# Fitting a minibinder to a ribonuclease P protein

How can a small helical protein grip a surface where positive charges surround patches of hydrocarbon? Arginine and lysine are already well solvated, while the nonpolar groups beside them offer something to bury. This is the problem posed by our site on the ribonuclease P protein component from Alphaproteobacteria.

The target sequence: MKRLKQRADFLAAAAGHRAPAGGFVLQARDRHEDGPVRVGFTCSKKVGNSVERNRVRRRLREVVRLSPPEAMRRGFDYVLIGRTTALQMPFDRLVEDFGRALRRVHASRPDPKSQSVNAGGTPNTTPHRGAK

The starting binder, 79 residues long: SYEALMASAEKAIKKNIAKIASLKSTAELIAFLKEVLKKYFSINNMTDEQWEDFQDVLVEKADELVDQDLRQGRARANQ

The predicted pose of the binder on its target:
Amino acid sequence: MKRLKQRADFLAAAAGHRAPAGGFVLQARDRHEDGPVRVGFTCSKKVGNSVERNRVRRRLREVVRLSPPEAMRRGFDYVLIGRTTALQMPFDRLVEDFGRALRRVHASRPDPKSQSVNAGGTPNTTPHRGAK
Amino acid sequence: SYEALMASAEKAIKKNIAKIASLKSTAELIAFLKEVLKKYFSINNMTDEQWEDFQDVLVEKADELVDQDLRQGRARANQ
Repeated sequence: MKRLKQRADFLAAAAGHRAPAGGFVLQARDRHEDGPVRVGFTCSKKVGNSVERNRVRRRLREVVRLSPPEAMRRGFDYVLIGRTTALQMPFDRLVEDFGRALRRVHASRPDPKSQSVNAGGTPNTTPHRGAK
Repeated sequence: SYEALMASAEKAIKKNIAKIASLKSTAELIAFLKEVLKKYFSINNMTDEQWEDFQDVLVEKADELVDQDLRQGRARANQ
């Protein structure tokens, strides 16, 4: 997994899929190429000053680090946009919200005809249907 | 020249920010972003402050449009 750094890549992610959560918005973009997962972190100025924004980015970096790596797809860029509530939300809530947001951005695939024929690592490994 | 490039970049940024305010749907926002990415302007010529302002406006519009979609879905469910 690599850090997303280029401004153009952040804009491209903003044109992709999105799922809002309580403490952030998740954006996801299929690069349509092989390669590692890349993750970027940003905040609106409304979150606060530079210290507060850095704290939110730091908290969201930890959320991604502690999340199962298989929940993210190779060849994708992800951006987490921190919201003010991420300053105070319980960390375990942010982790849970991230998992749900990942499922949502991948469930809304735009192209039904050949999204991923190789099924990226056996998507049928879901343990059971409909537990929630 | 350097001064001409910076002035052109500033003008392009202001125009793009104003355009974001007029967008009415998520589809329009996505189309706008794809055009910004194709149509060169120097994203890299923005100062960090200009970039943060641009991202801030973009994030707020995206959030507004998601919120609008949720209200419309909720209204239909209550029908």

All structures and binding effects here are computed predictions, not experimental measurements. Each candidate carries one or more replacements in the incumbent, the best binder so far.

## 1. p.Leu33Phe/p.Asp53Glu

What happens when p.Leu33Phe/p.Asp53Glu enlarges a side chain in each of helices 2 and 4? Predicted binding is sharply reduced, and the starting design stays. In that design, Leu33 rests against target Ala14 and Ala15, and Asp53 forms a salt bridge with target Lys45. The candidate has no reliable pose to inspect. The ring may crowd the alanines, but either replacement could be responsible.

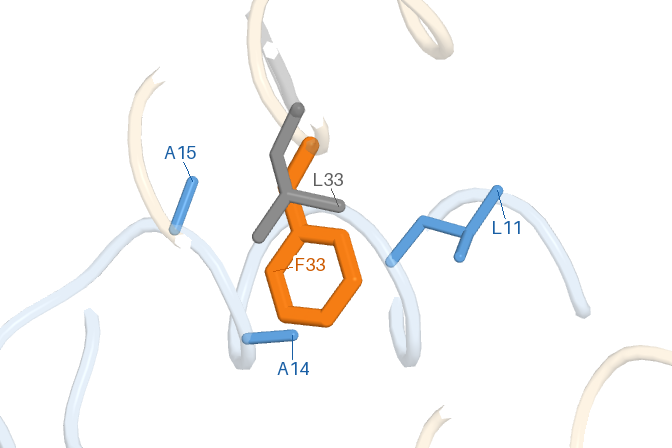
The p.Leu33Phe replacement, with the old side chain gray, the new one orange, and target Leu11, Ala14 and Ala15 blue. Each close-up shows one of several predicted models, with close polar atoms joined by dashes; some don't hold up in repeat predictions, and the text doesn't count them.

## 2. p.Ala62Gln/p.Glu64Lys

How does helix 4 take to p.Ala62Gln/p.Glu64Lys? The pair is predicted to improve binding and is carried forward. Binder Ala62 only grazes target Arg18, whereas the longer glutamine hydrogen-bonds to target Gln27 and the backbone of target Ala14. Position 64 makes no lasting contact either way, so the amide is the likelier contributor, though this is not isolated.

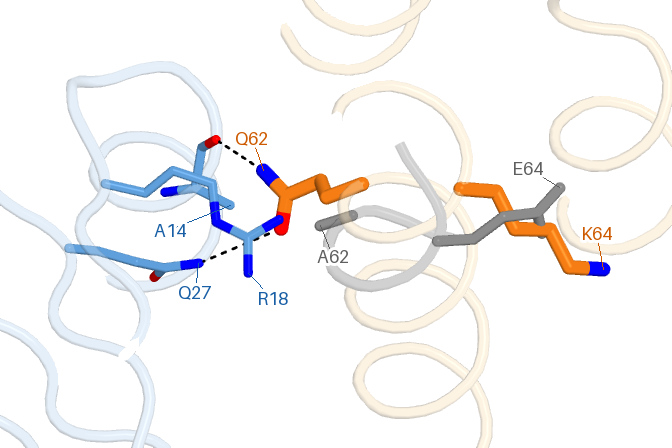
The p.Ala62Gln/p.Glu64Lys pair with target Ala14, Arg18 and Gln27.

## 3. p.Asp48Glu

Does one extra methylene in helix 4, p.Asp48Glu, matter? Predicted binding is essentially unchanged, and the incumbent stays. Both acids pair with target Arg7, whose flexible side chain probably accommodates either length.

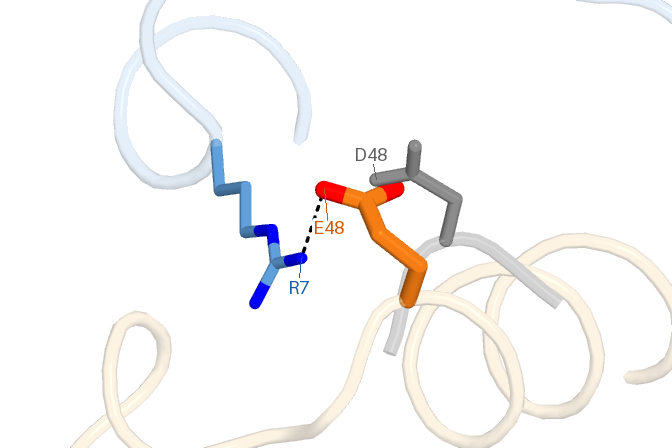
The p.Asp48Glu replacement beside target Arg7.

## 4. p.Trp51Asp/p.Glu52Gln

What about p.Trp51Asp/p.Glu52Gln, which removes a ring and moves a negative charge along helix 4? It is predicted to destabilize the complex severely and is dropped. The incumbent's Trp51 lies against target Arg7, Phe10 and Leu11, while its Glu52 merely brushes target Lys45 and Arg53. No dependable pose emerges for the candidate. Losing the broad indole surface is the more plausible cause, since aspartate cannot cover that patch.

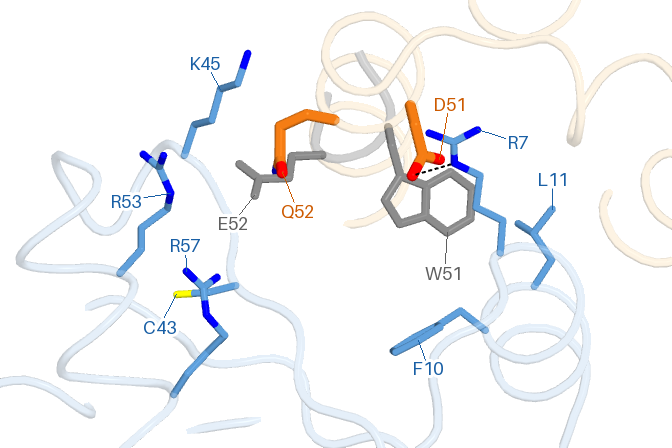
The p.Trp51Asp/p.Glu52Gln pair with target residues including Arg7, Phe10, Leu11, Lys45 and Arg53.

## 5. p.Ser22Ala/p.Asp53Ser

Where do two smaller side chains, p.Ser22Ala/p.Asp53Ser, lead? Predicted binding is improved, giving a new incumbent. Position 22, in helix 1, has no persistent target contact before or after, and Ser53 gives up the salt bridge to target Lys45. The binder shifts: its Val59 takes over from its Asp56 against target Ser44, and its Asp67 pairs with target Arg83. The new seating may outweigh the lost bridge, but neither replacement can be credited alone.

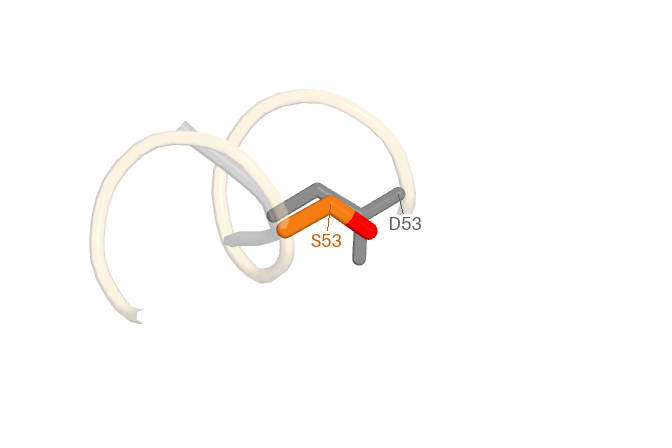
The p.Asp53Ser replacement, with the old binder laid onto the new pose and no target residue close enough to draw.

## 6. p.Asn44Asp/p.Trp51Arg

Suppose p.Asn44Asp/p.Trp51Arg adds an acid to helix 3 and a base to helix 4: what follows? The pair is predicted to impair binding greatly and is discarded. Arg51 still lies against target Arg7 and Leu11, adding contact with target Phe10 and a hydrogen bond to target Thr42. Position 44 loses its faint touch on Arg7.

Although the binder gains other contacts as it moves, its Ile43 loses a backbone hydrogen bond to Arg7 and its packing against Arg7 and Leu11. Placing a cation beside Arg7 may unsettle this whole corner, though Asp44 could contribute.

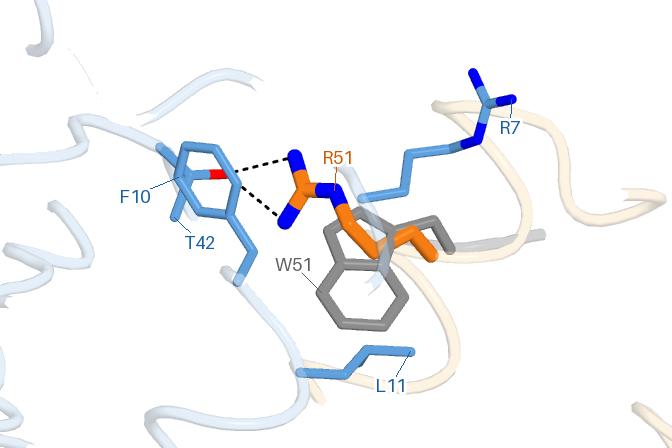
The p.Trp51Arg replacement with target Arg7, Phe10, Leu11 and Thr42, the old binder overlaid on the new pose.

## 7. p.Ile30Met

What does p.Ile30Met, an exchange of nonpolar shapes in helix 2, do? It is predicted to impair binding, so isoleucine stays. Both residues touch target Ala15, but the pose changes. Despite some new packing, binder Val59, Val66 and Asp67 part from target Ser44, Pro20 and Arg83, respectively. A longer, more flexible side chain may seat the binder less well.

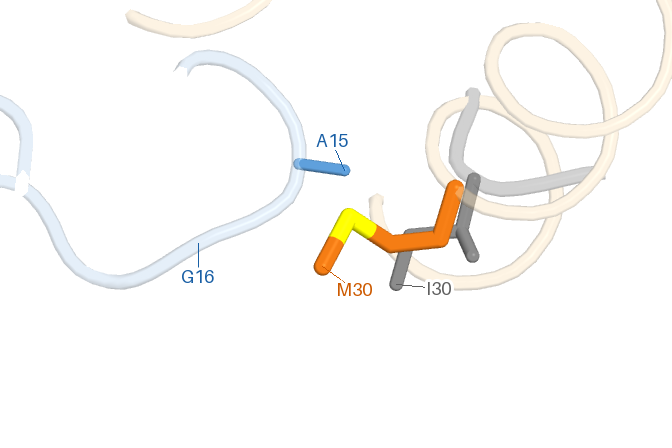
The p.Ile30Met replacement with target Ala15 and Gly16, the old binder overlaid on the new pose.

## 8. p.Gln55Leu

And if p.Gln55Leu makes helix 4 more hydrophobic? Predicted binding is reduced, and glutamine is kept. Gln55 skims target Phe10 and Thr42, while leucine only skims Thr42. The binder also moves, drawing its Val66 off target Pro20. Leucine seems to sacrifice polarity without finding a surface to bury.

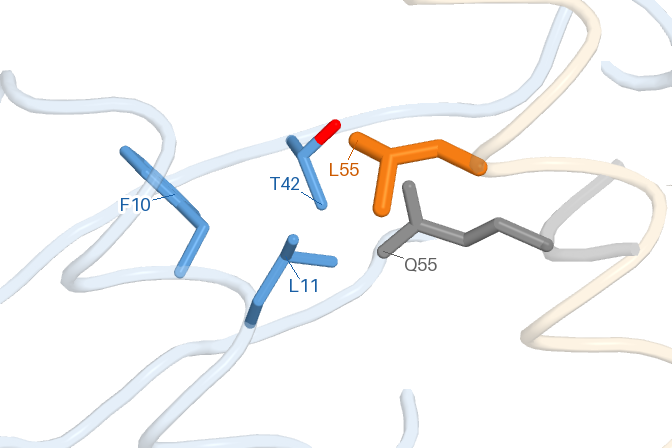
The p.Gln55Leu replacement with target Phe10, Leu11 and Thr42.

## 9. p.Val66Ile

Does a single added carbon further along helix 4, p.Val66Ile, register? It is predicted to stabilize the complex and joins the incumbent. Valine contacts target Pro20, whereas isoleucine spans both Pro20 and target Arg18, whose aliphatic stem offers nonpolar surface. Binder Gln62 also gains packing and a hydrogen bond with Arg18. Together these apparently outweigh the lost bridge from binder Asp67 to target Arg83.

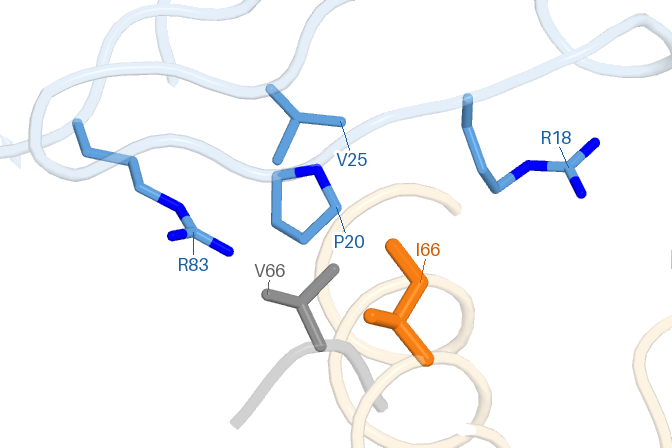
The p.Val66Ile replacement with target Arg18, Pro20, Val25 and Arg83.

## 10. p.Gln62Arg

How does a longer, charged hydrogen-bond donor fare in p.Gln62Arg? Predicted binding falls steeply, and the incumbent stands. Glutamine hydrogen-bonds to target Arg18 and Gln27. Arginine instead reaches the backbone of target Ala14 and Gly16, with its charge close to Arg18, and binder Ile66 leaves target Pro20. Repulsion and the lost bonds probably cost more than the new contacts here and elsewhere return.

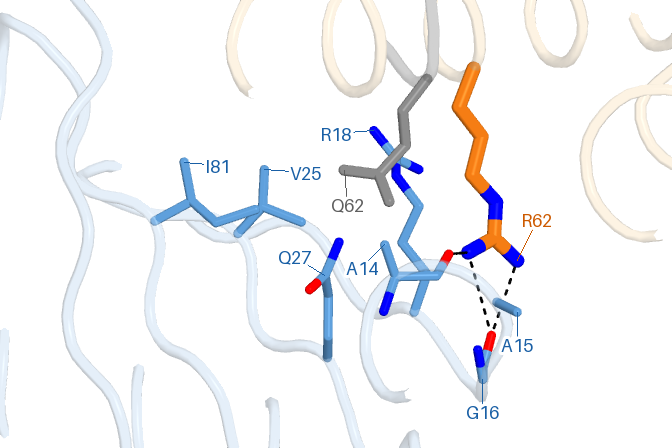
The p.Gln62Arg replacement with target residues including Ala14, Gly16, Arg18 and Gln27.

## 11. p.Gln62Met

Would an uncharged alternative, p.Gln62Met, behave differently? It too is predicted to impair binding severely, so Gln62 remains. Methionine keeps the packing against target Arg18 but makes neither hydrogen bond. Charge repulsion cannot explain this result, which points to the amide's bonds as the loss common to both replacements.

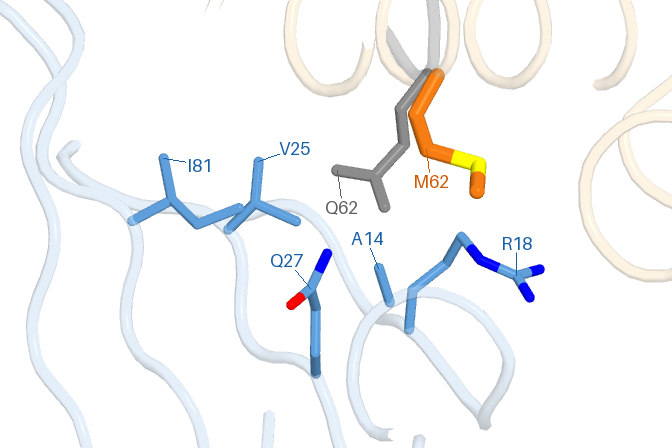
The p.Gln62Met replacement with target Ala14, Arg18, Val25, Gln27 and Ile81.

## 12. p.Gln55Lys

What does a positive charge bring in p.Gln55Lys? Predicted binding is about the same, and lysine is not adopted. It turns a glancing contact with target Thr42 into a hydrogen bond, perhaps offset by the cost of desolvation. Taken with leucine, this suggests that position 55 prefers a polar residue.

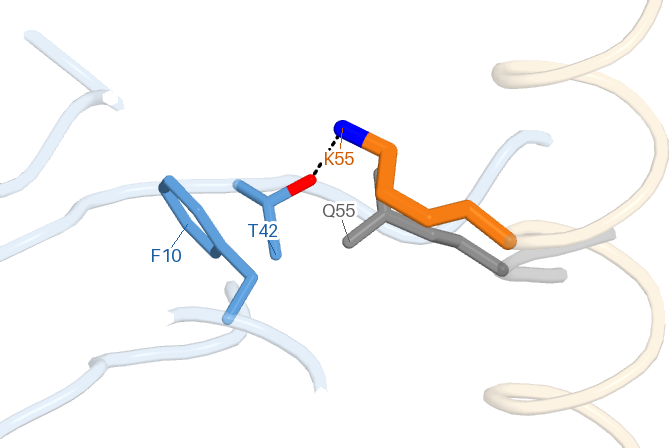
The p.Gln55Lys replacement with target Phe10 and Thr42.

## 13. p.Asp63Leu

What comes of trading an acid for a hydrocarbon in helix 4, with p.Asp63Leu? The replacement is predicted to improve binding and is kept. Aspartate forms a salt bridge with target Arg83, while leucine nestles against target Val25, Ile81 and Arg83. Covering this nonpolar patch is plausibly worth more than the ion pair.

Neighbouring contacts adjust too. Binder Asp67 now pairs with Arg83, binder Asp56 swaps a hydrogen bond to the backbone of target Lys45 for a salt bridge, and binder Glu60 bonds to target Ser44. Meanwhile, binder Val59 leaves Ile81, and binder Gln62 loses its hydrogen bond to target Arg18.

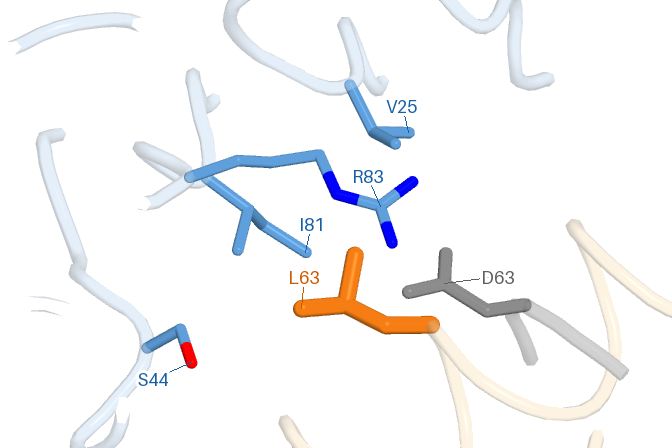
The p.Asp63Leu replacement with target Val25, Ser44, Ile81 and Arg83.

## 14. p.Asp48Glu

Does p.Asp48Glu act differently in this altered background? Predicted binding is again virtually unchanged, and Asp48 stays. The bridge to target Arg7 persists, while the one from binder Asp56 to target Lys45 disappears at little apparent cost.

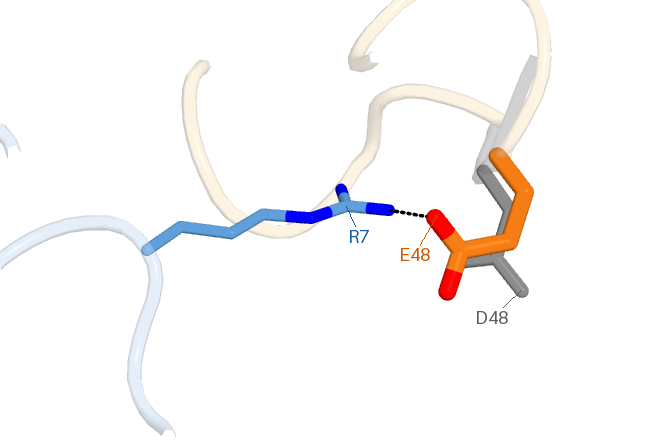
The p.Asp48Glu replacement with target Arg7.

## 15. p.Leu63Asn

What if p.Leu63Asn supplies a similar shape with polar atoms? It is predicted to destabilize the complex markedly, and leucine is retained. Asparagine hardly reaches target Val25 and Arg83 and loses target Ile81. The binder shifts, and new hydrogen bonds from its Asp56 and packing by its Val59 do not appear to compensate. With both aspartate and asparagine trailing leucine, the likely requirement is hydrophobic surface, which simply removing the charge does not provide.

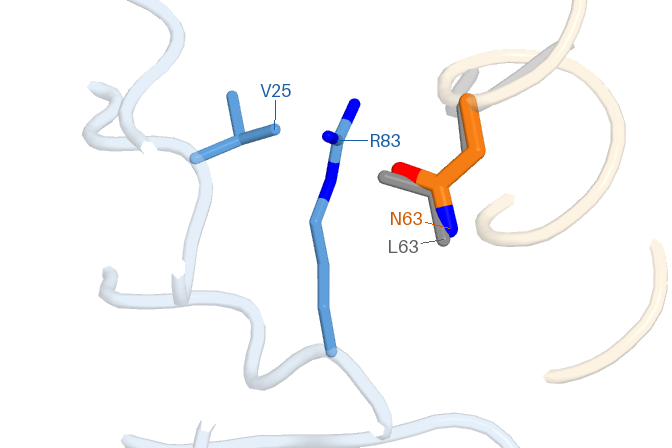
The p.Leu63Asn replacement with target Val25 and Arg83, the old binder overlaid on the new pose.

## 16. p.Leu33Gln/p.Asp67Asn

How do two amides, p.Leu33Gln/p.Asp67Asn, perform in helices 2 and 4? Predicted binding is greatly reduced, and neither is kept. Gln33 retains contact with target Ala14 and Ala15 and adds target Leu11, but sets a polar group against nonpolar side chains. Asn67 loses the bridge to target Arg83. In the shifted pose, binder Leu63 also leaves Arg83, and binder Ile66 leaves target Pro20. Either replacement, or both, could be at fault.

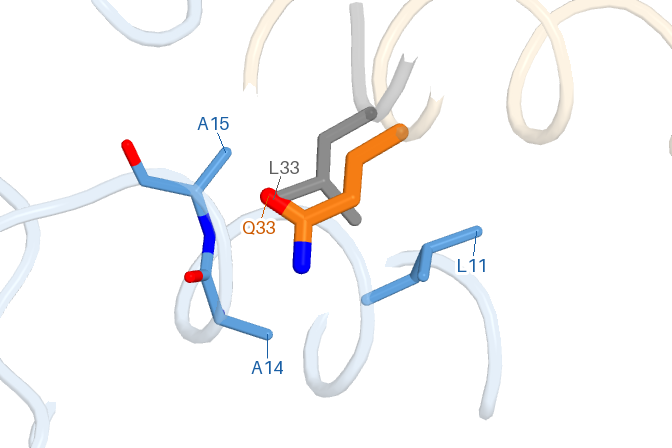
The p.Leu33Gln replacement with target Leu11, Ala14 and Ala15, the old binder overlaid on the new pose.

## 17. p.Ile30Val/p.Ser42Gln

What should we expect of p.Ile30Val/p.Ser42Gln, in helices 2 and 3? Predicted binding holds roughly level, leaving the incumbent in place. Valine preserves the contact with target Ala15, position 42 has no stable partner either way, and binder Thr26 comes against target Arg18. Given the methionine result, position 30 may favor a compact, beta-branched residue.

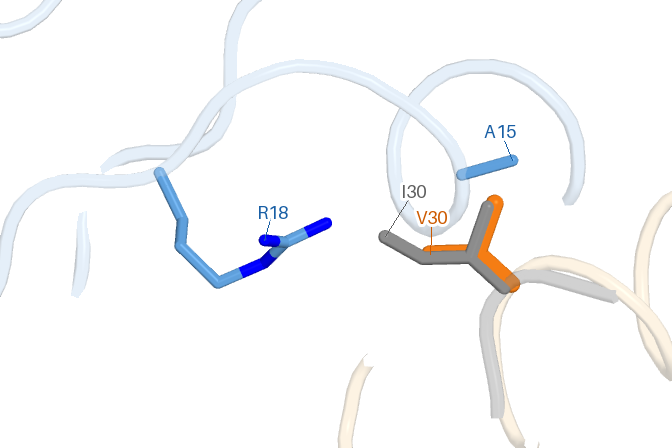
The p.Ile30Val replacement with target Ala15 and Arg18.

## 18. p.Asp48Glu/p.Glu60Asp

What happens when p.Asp48Glu/p.Glu60Asp lengthens one helix 4 acid and shortens another? Predicted binding is effectively unchanged, so the incumbent stays. Position 48 still pairs with target Arg7. Asp60 keeps the hydrogen bond to target Ser44, loses the one to the backbone of target Lys45, and replaces packing against target Lys46 with a salt bridge. Binder Lys64 now approaches the like charge of Lys46, and binder Asp56 loses its bridge to Lys45, so gains and losses may cancel.

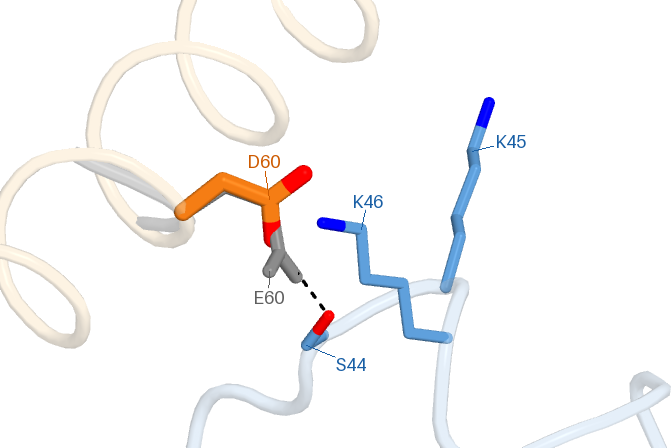
The p.Glu60Asp replacement with target Ser44, Lys45 and Lys46.

## What this target wants

The best design carries p.Ser22Ala/p.Asp53Ser/p.Ala62Gln/p.Asp63Leu/p.Glu64Lys/p.Val66Ile, and its predicted binding is greatly improved over the start.

Its sequence: SYEALMASAEKAIKKNIAKIAALKSTAELIAFLKEVLKKYFSINNMTDEQWESFQDVLVEKQLKLIDQDLRQGRARANQ

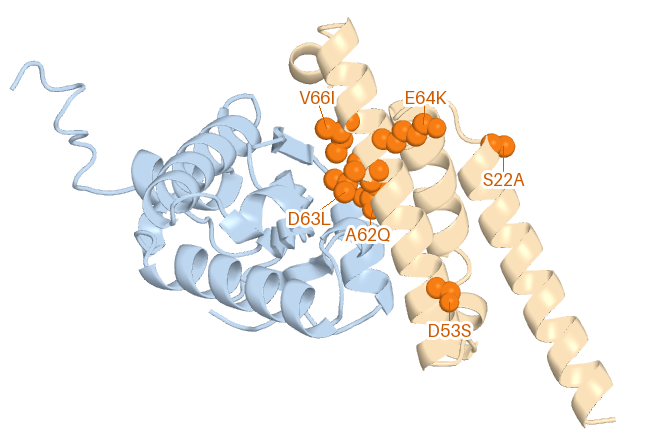
The whole final complex, with the target pale blue, the binder pale orange and the side chains that differ from the start as orange spheres.

The predictions favor covering two nonpolar areas. On the target helix running from Arg7 to Ala15, the binder places Ile30, Leu33, Leu37, Ile43, Trp51 and Phe54. Position 30 appears to suit a beta-branched side chain, and Leu33 and Trp51 look worth preserving, although they are only ever replaced alongside another residue. On the target's strands, binder Leu63 covers Val25 and Ile81, and binder Ile66 covers Arg18 and Pro20. Single replacements support both of these aliphatic choices.

Around these areas, the models favor an acid of either length at binder position 48 and a polar residue at 55. They also prefer glutamine at 62, although its hydrogen bonds are not among the final model's persistent contacts. Binder acids at 56, 60 and 67 meet the target's basic residues, but individual salt bridges come and go without reliably tracking predicted binding.

The predictions argue against polar residues on the nonpolar patches, methionine at binder position 30 or 62, and a positive charge at 62 beside target Arg18. Even on this basic surface, they favor well-fitted hydrocarbon wherever the target offers hydrocarbon to cover.